The target is aspartyl-tRNA amidotransferase from Eubacteriales, possibly a single domain of it.

Target sequence: MTLKDKLLNDLKAAMKDKDRIRKDTIQLIRSAVLQIEKDKRITLDDDGVTEVLAKELKAARDVLSEMEKSDREDLIEKSKREIEIIQQYMPEPFTEDQVEAIIQEAISETGAVSVKDMGKIMKVVMPKVKGRADGNQVNQIAKKLLS

Starting minibinder: SEEEEEEEEAEREAREQLRRVREYLQRLLADVEDDPEEEKEFKPLMKEIMEGLRRKFAARLRQ

Predicted complex (target, then binder):
Amino acid sequence: MTLKDKLLNDLKAAMKDKDRIRKDTIQLIRSAVLQIEKDKRITLDDDGVTEVLAKELKAARDVLSEMEKSDREDLIEKSKREIEIIQQYMPEPFTEDQVEAIIQEAISETGAVSVKDMGKIMKVVMPKVKGRADGNQVNQIAKKLLS
Amino acid sequence: SEEEEEEEEAEREAREQLRRVREYLQRLLADVEDDPEEEKEFKPLMKEIMEGLRRKFAARLRQ
Repeated sequence: MTLKDKLLNDLKAAMKDKDRIRKDTIQLIRSAVLQIEKDKRITLDDDGVTEVLAKELKAARDVLSEMEKSDREDLIEKSKREIEIIQQYMPEPFTEDQVEAIIQEAISETGAVSVKDMGKIMKVVMPKVKGRADGNQVNQIAKKLLS
Repeated sequence: SEEEEEEEEAEREAREQLRRVREYLQRLLADVEDDPEEEKEFKPLMKEIMEGLRRKFAARLRQ
């Protein structure tokens, strides 16, 4: 079963269960996928859909971080619920130890010795962790290991 | 140069991310727009959130 098939099946289930937040969240994801397919005249496979999910998840988390400064607890809770739904379609995130291991391997592979080499490290690491680790987390861990 | 190309790509990605954030925020607040009293609070809140994120992304581009 493809990720697109899962999203469609779960949309139908959310409609049957009258789960409005889940329905709207899944439709948001599907719309984002279709927009990219239209713009680039391609069909996304599971890796492509996962990339869309990762970008939508980052956008939702960015909004939540600013929304939490407000007093709109209803919108904060709605945003948290939507993030949980999007995350269900993501591969399991790497642990900090797993991210660190990937970065250490990249340091060894590139010969990086300092934060000046950060660009080299990120170029190797980000494709390997796409969708399973936050870029800010990767950057922070890499800075620690190169300092 | 290689450094200039990396800066241009980072800038493009930040602009695309801000566009995604705006779209997400608009959809998140869609139910609020159906209530006139909520609508009056919607625009200032959206403006505050977008301004905060623009500052955050600008700081990220300088790194």

All the structures and binding effects we discuss come from a prediction model, and none is measured in a laboratory.

## Trial 1: Y24R/R27Q/L28Q

We begin on the binder's first helix with Y24R/R27Q/L28Q, which ranks higher than the start. Binder Y24 lies against target A60 and V63 and hydrogen bonds to E82. Arginine keeps A60, adds target L28, and forms salt bridges with both E56 and E82. Binder Q27 rests on target D24 and L28, while Q28 loosens the contact with target K78 and S79.

Pairing with two acids plausibly drives the gain, though no substitution is isolated. This design becomes the template, the best so far, on which we build.

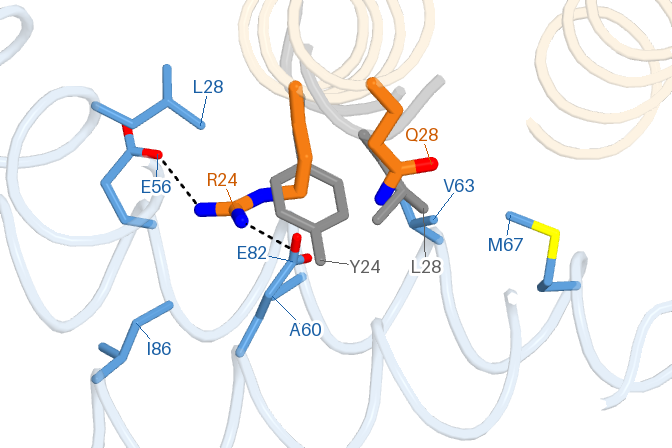
Y24R/L28Q, with old side chains gray, new ones orange, and target residues including L28, E56, A60 and E82 blue. Throughout, dashed lines are the polar contacts of just the one model drawn; some don't hold up in repeat predictions, and the text doesn't count them.

## Trial 2: E38D/L45Q

On the second helix, E38D/L45Q brings a large predicted loss. In the template, binder E38 pairs with target R72, and L45 sits against target M67. Shortening the acid and making the leucine polar could weaken both contacts, but the model cannot place this variant reliably. We keep the template.

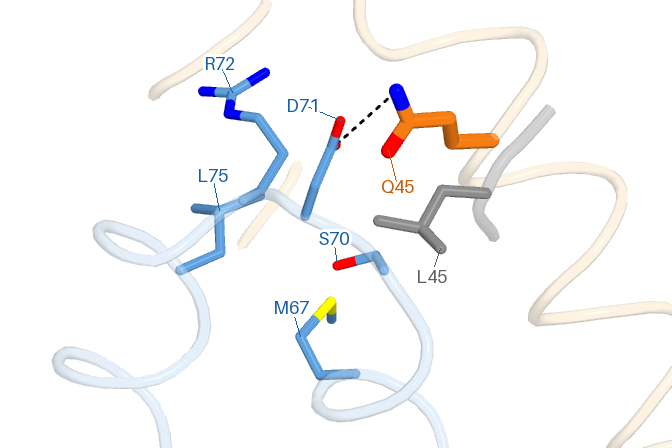
L45Q near target M67, S70, R72 and L75.

## Trial 3: V21W/D31M

V21W/D31M ranks far lower and is dropped. Binder W21 keeps valine's contacts with target A59 and V63 and adds a hydrogen bond to D62, but binder Q17 loses target K58 and A59. Binder M31 gives up salt bridges to target R20 and K78, lying instead along R20, I21 and D24. The bulky ring may displace its neighbor, although either substitution could be responsible.

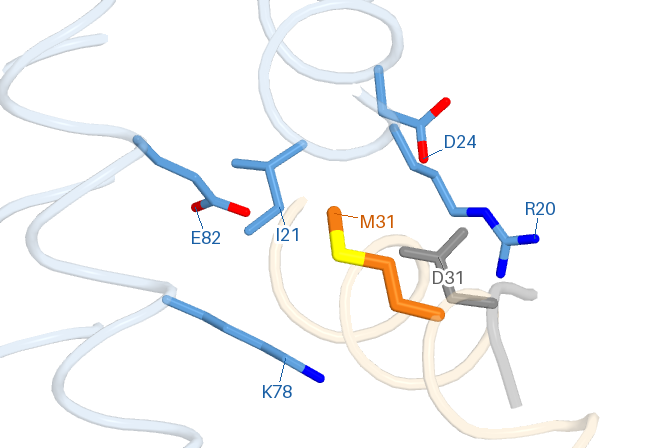
D31M among target R20, I21, D24 and K78.

## Trial 4: Q27M/L45K

With Q27M/L45K, the design is much less likely to bind, by the model. It replaces the glutamine beside target D24 and L28, and puts a charge where leucine meets target M67. Lysine seems a poor partner for methionine, but we have no trustworthy structure to check. Neither substitution is kept.

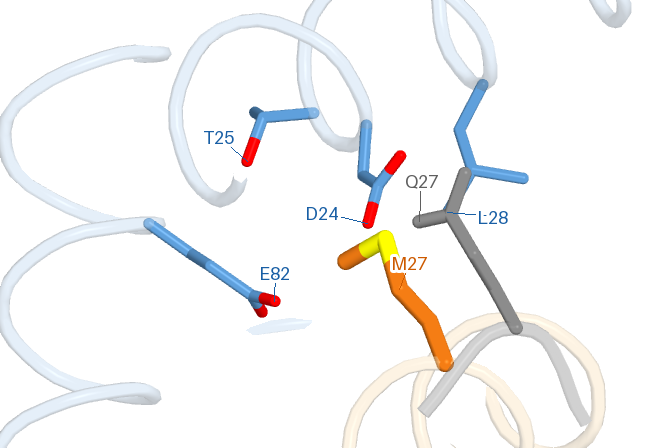
Q27M beside target D24, T25 and L28.

## Trial 5: Q27E/K56Q

Q27E/K56Q is predicted to destabilize the complex severely, so the template stands. Binder K56 has no persistent target contact at this stage, whereas Q27 lies against target D24. A glutamate there might repel that acid, a tentative reading because the variant's placement is uncertain.

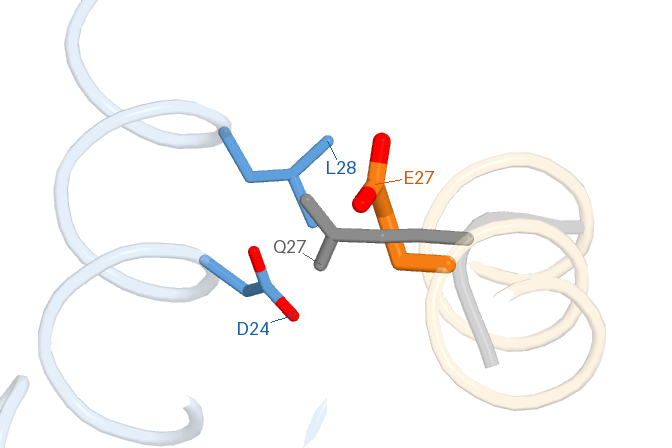
Q27E with target D24 and L28.

## Trial 6: Q17N

The single substitution Q17N gives a predicted gain. Binder Q17 touches target K58 and A59. Asparagine, one carbon shorter, keeps K58, lets go of A59 and hydrogen bonds to target D62. The shorter side chain apparently holds its amide at a better distance from that acid. N17 joins the template.

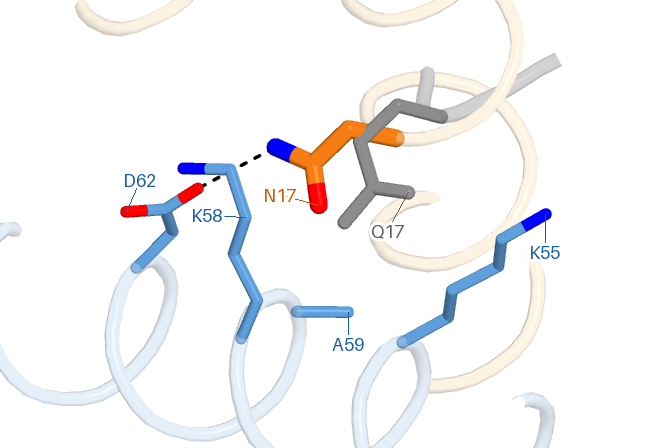
Q17N near target K58, A59 and D62.

## Trial 7: N17W/G52Y

Next comes N17W/G52Y, which ranks far below the template. Two large rings replace the asparagine bonded to target D62 and a glycine that just brushes target E66. Crowding or the loss of that bond could explain it, but the model settles on no dependable arrangement. We discard both.

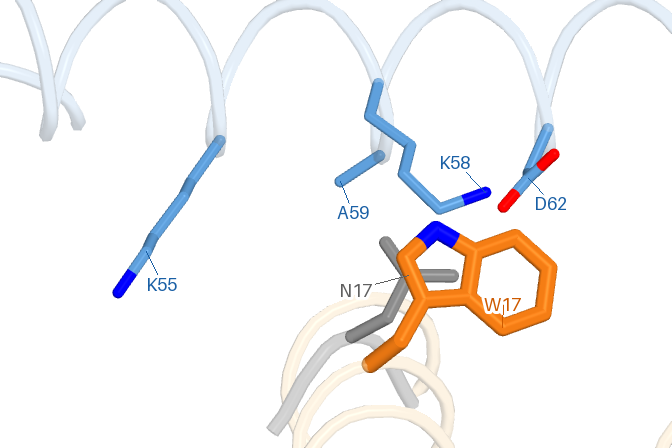
N17W laid onto the earlier design's pose, with target K55, K58, A59 and D62.

## Trial 8: E6I

E6I leaves the ranking essentially unchanged. Binder E6 only grazes target K123 here, and isoleucine finds no lasting partner. This end of the first helix appears to contribute little, and the template keeps its glutamate.

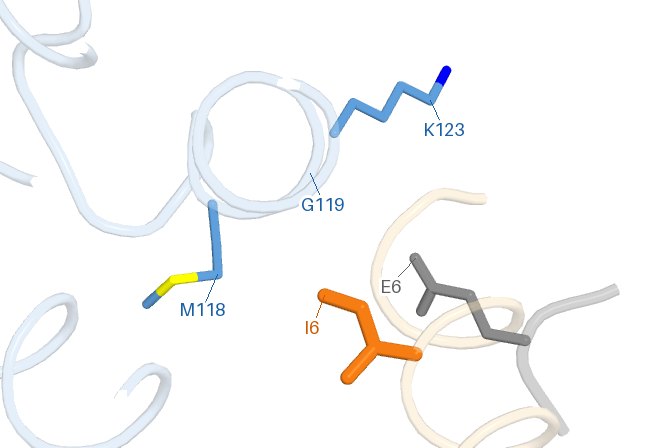
E6I with target M118, G119 and K123.

## Trial 9: R20H/F42Y

For R20H/F42Y, the predicted loss is large. Binder R20 forms a salt bridge with target E56 despite lying near the positive K55, and binder F42 rests on target L75. Histidine is shorter and mostly neutral, while tyrosine brings a hydroxyl to a nonpolar contact. Either might hurt, but the modelled complex is too uncertain to tell us. The template stays.

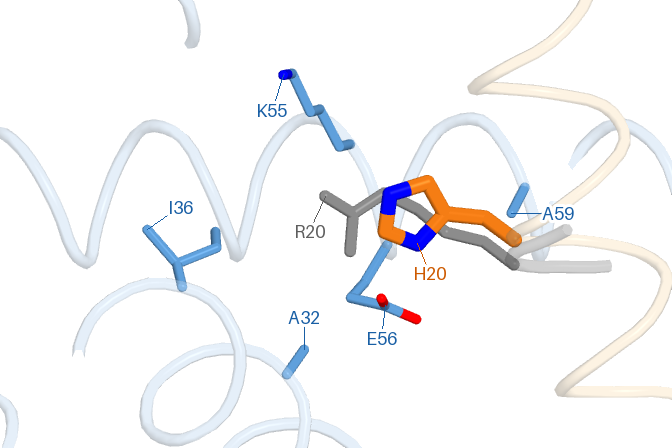
R20H near target I36, K55, E56 and A59.

## Trial 10: R24M/D31W/E41W

The model finds R24M/D31W/E41W far less likely to bind, and we set it aside. All three binder positions surrender salt bridges: 24 with target E56 and E82, 31 with target R20 and K78, and 41 with target R72. The new side chains still touch the target, and W31 hydrogen bonds to its D24, but binder L45 comes away from target M67. Added hydrophobic bulk seems unable to repay these combined losses.

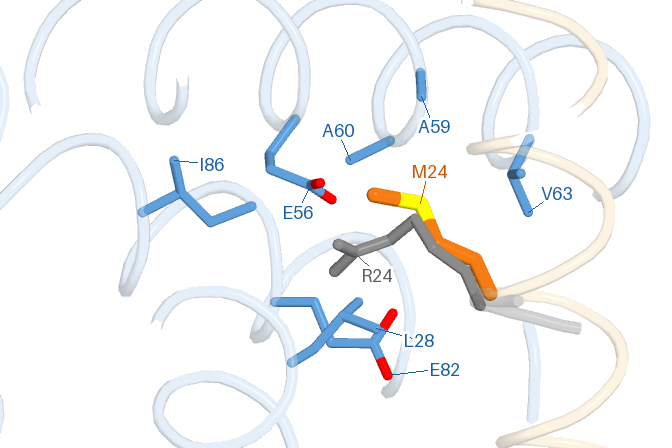
R24M among target L28, E56, A60, V63 and E82.

## Trial 11: E23M/Q27N

E23M/Q27N ranks about level with the template and is not adopted. Binder position 23 only skims target L28, with either side chain. Binder N27 retains target L28 but loses glutamine's hydrogen bond to the backbone of target D24. That bond may be dispensable, unless the methionine compensates.

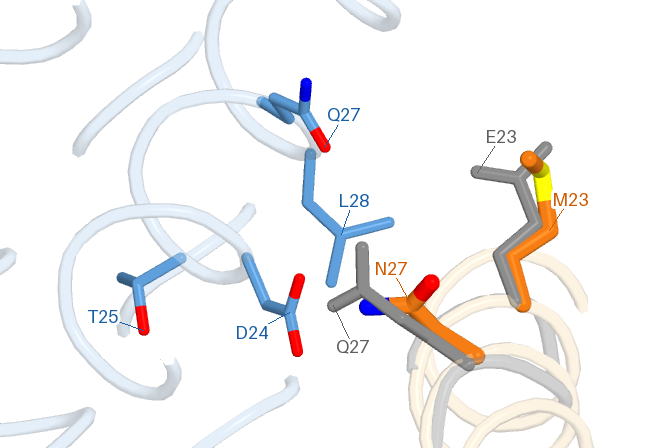
E23M/Q27N beside target D24, T25, Q27 and L28.

## Trial 12: L45Q/L53V

L45Q/L53V is predicted to destabilize the complex greatly. Binder Q45 leaves target M67 and makes only glancing contact with S70, R72 and L75. Binder V53 still reaches target D62, but no longer E66. The second helix probably needs the coverage these leucines provide, and the template retains them.

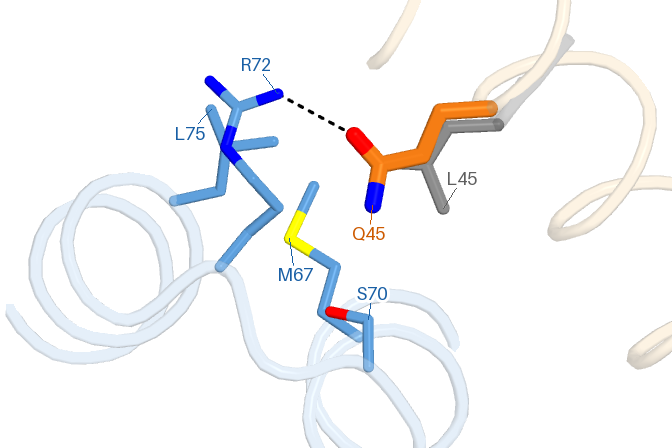
L45Q with target M67, S70, R72 and L75.

## Trial 13: E23R/L53I

Now take E23R/L53I, which ranks higher. Binder I53 lies against target D62 and E66, just as leucine does. Binder R23, like the glutamate, hardly reaches target L28, and adds only a faint touch on A32. These contacts do not explain the gain. Both substitutions enter the template.

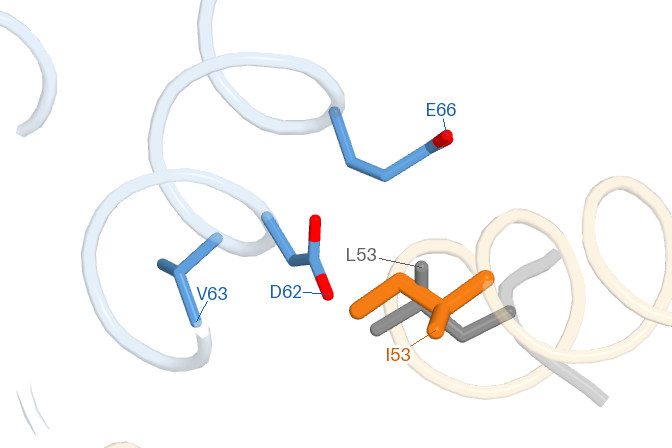
L53I near target D62, V63 and E66.

## Trial 14: I49W

I49W makes the design less likely to bind, by the model. Tryptophan preserves isoleucine's contacts with target E66 and M67, adds L75, and hydrogen bonds to the E66 backbone. Yet binder L45 loses target M67, suggesting that the ring gains its contacts at a neighbor's expense. We keep I49.

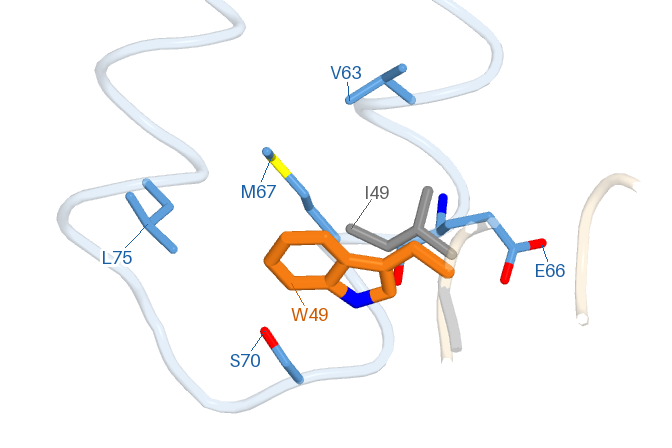
I49W among target E66, M67 and L75.

## Trial 15: R20K/R24L/I53V

R20K/R24L/I53V produces a predicted loss, leaving the template as it is. Binder K20 maintains the salt bridge to target E56. Binder L24 fits against target L28, A59, A60 and V63 but cannot pair with E56 and E82, and binder V53 again falls short of target E66. Those two substitutions are the likelier causes, though we cannot separate them.

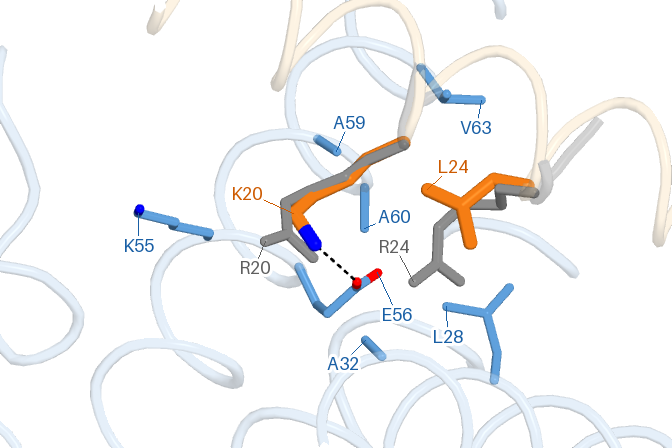
R20K/R24L with target L28, K55, E56, A59 and A60.

## Trial 16: N17F/R20Y/D31S

With N17F/R20Y/D31S, the design ranks much lower and is not carried forward. Binder F17 and Y20 still touch target D62 and E56, respectively, but without the hydrogen bond or salt bridge. Binder S31 loses aspartate's pairing with target R20 and K78. Elsewhere, binder V21 and L45 part from target V63 and M67, so the combination may unsettle both helices.

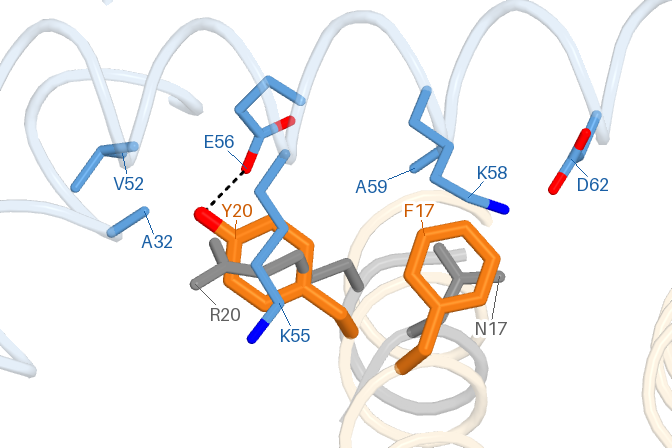
N17F/R20Y near target K55, E56, K58 and D62.

## Trial 17: D31S/V32M

D31S/V32M is predicted to stabilize the complex and becomes the template. Binder D31 pairs with target R20 and K78 but also sits near the acidic D24, whereas serine has no regular partner. Binder M32 lightly touches target L75, where valine makes no lasting contact. Binder Q28 gains a hydrogen bond to target K78, while E41 loses its bridge to target R72.

Relieved repulsion and the new bond may outweigh the lost bridges. This also suggests that the aromatic substitutions drive the previous trial's loss.

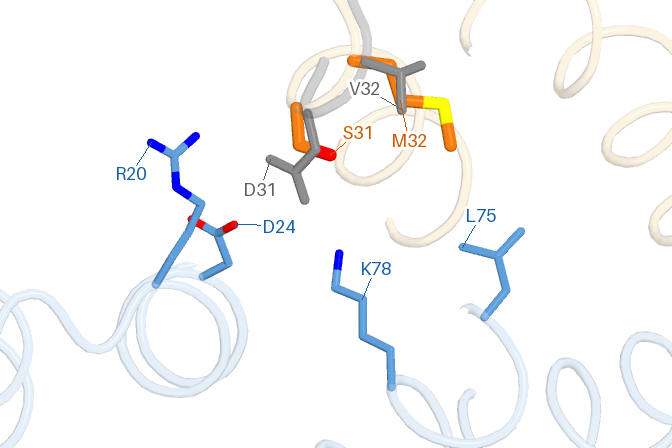
D31S/V32M with target R20, D24, L75 and K78.

## Trial 18: E6K/E16K

Reversing two charges with E6K/E16K brings no clear predicted change. In this template, binder E6 pairs with target K123, and E16 with target K55. Both bridges disappear, as do binder R20's bridge to target E56 and N17's contact with target K58. The contacts do not tell us why this costs so little. The template is unchanged.

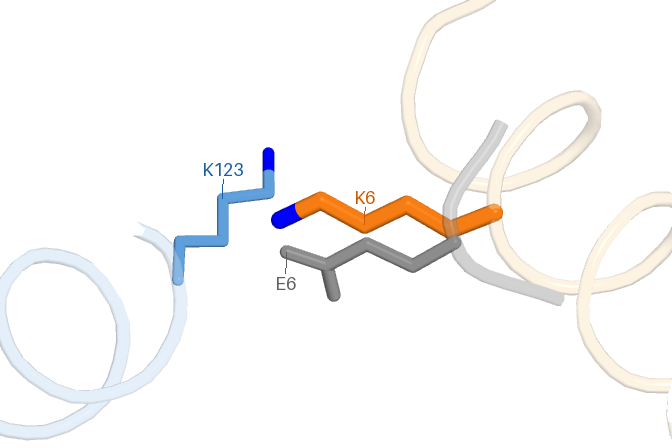
E6K beside target K123.

## The resulting design

The best design overall comes from trial 17 and ranks far higher than the start. It carries Q17N/E23R/Y24R/R27Q/L28Q/D31S/V32M/L53I.

Final sequence: SEEEEEEEEAEREARENLRRVRRRLQQQLASMEDDPEEEKEFKPLMKEIMEGIRRKFAARLRQ

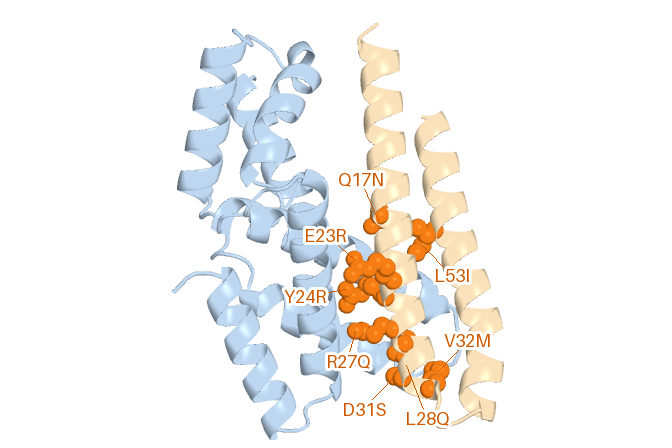
The final complex, with the target pale blue, the binder pale orange, and side chains that differ from the start as orange spheres.

## What this target wants

On the binder's first helix, the predictions favor well-placed polar groups: a short amide at 17 for target D62, and arginine at 24 for target E56 and E82. Only the first is tested alone. Around them, the best design keeps a positive residue at 20 near target E56, nonpolar V21 and L25 against target V63, and glutamines at 27 and 28 for the target's D24 backbone and K78.

On the second helix, they favor hydrophobic coverage: binder F42 on target L75, L45 and I49 on target M67, and isoleucine or leucine at 53, reaching target E66. Binder E38 and K56 flank this patch, pairing with target R72 and E66. Salt bridges from binder positions 6, 16, 31 and 41 appear expendable.

Judging mostly from combined substitutions, the predictions disfavor aromatic rings at binder positions 17, 20, 21 and 49, a nonpolar residue at 24, a polar or charged one at 45, and valine at 53. Extra contacts count for little in these models when existing ones, especially binder L45 against target M67, are lost along the way.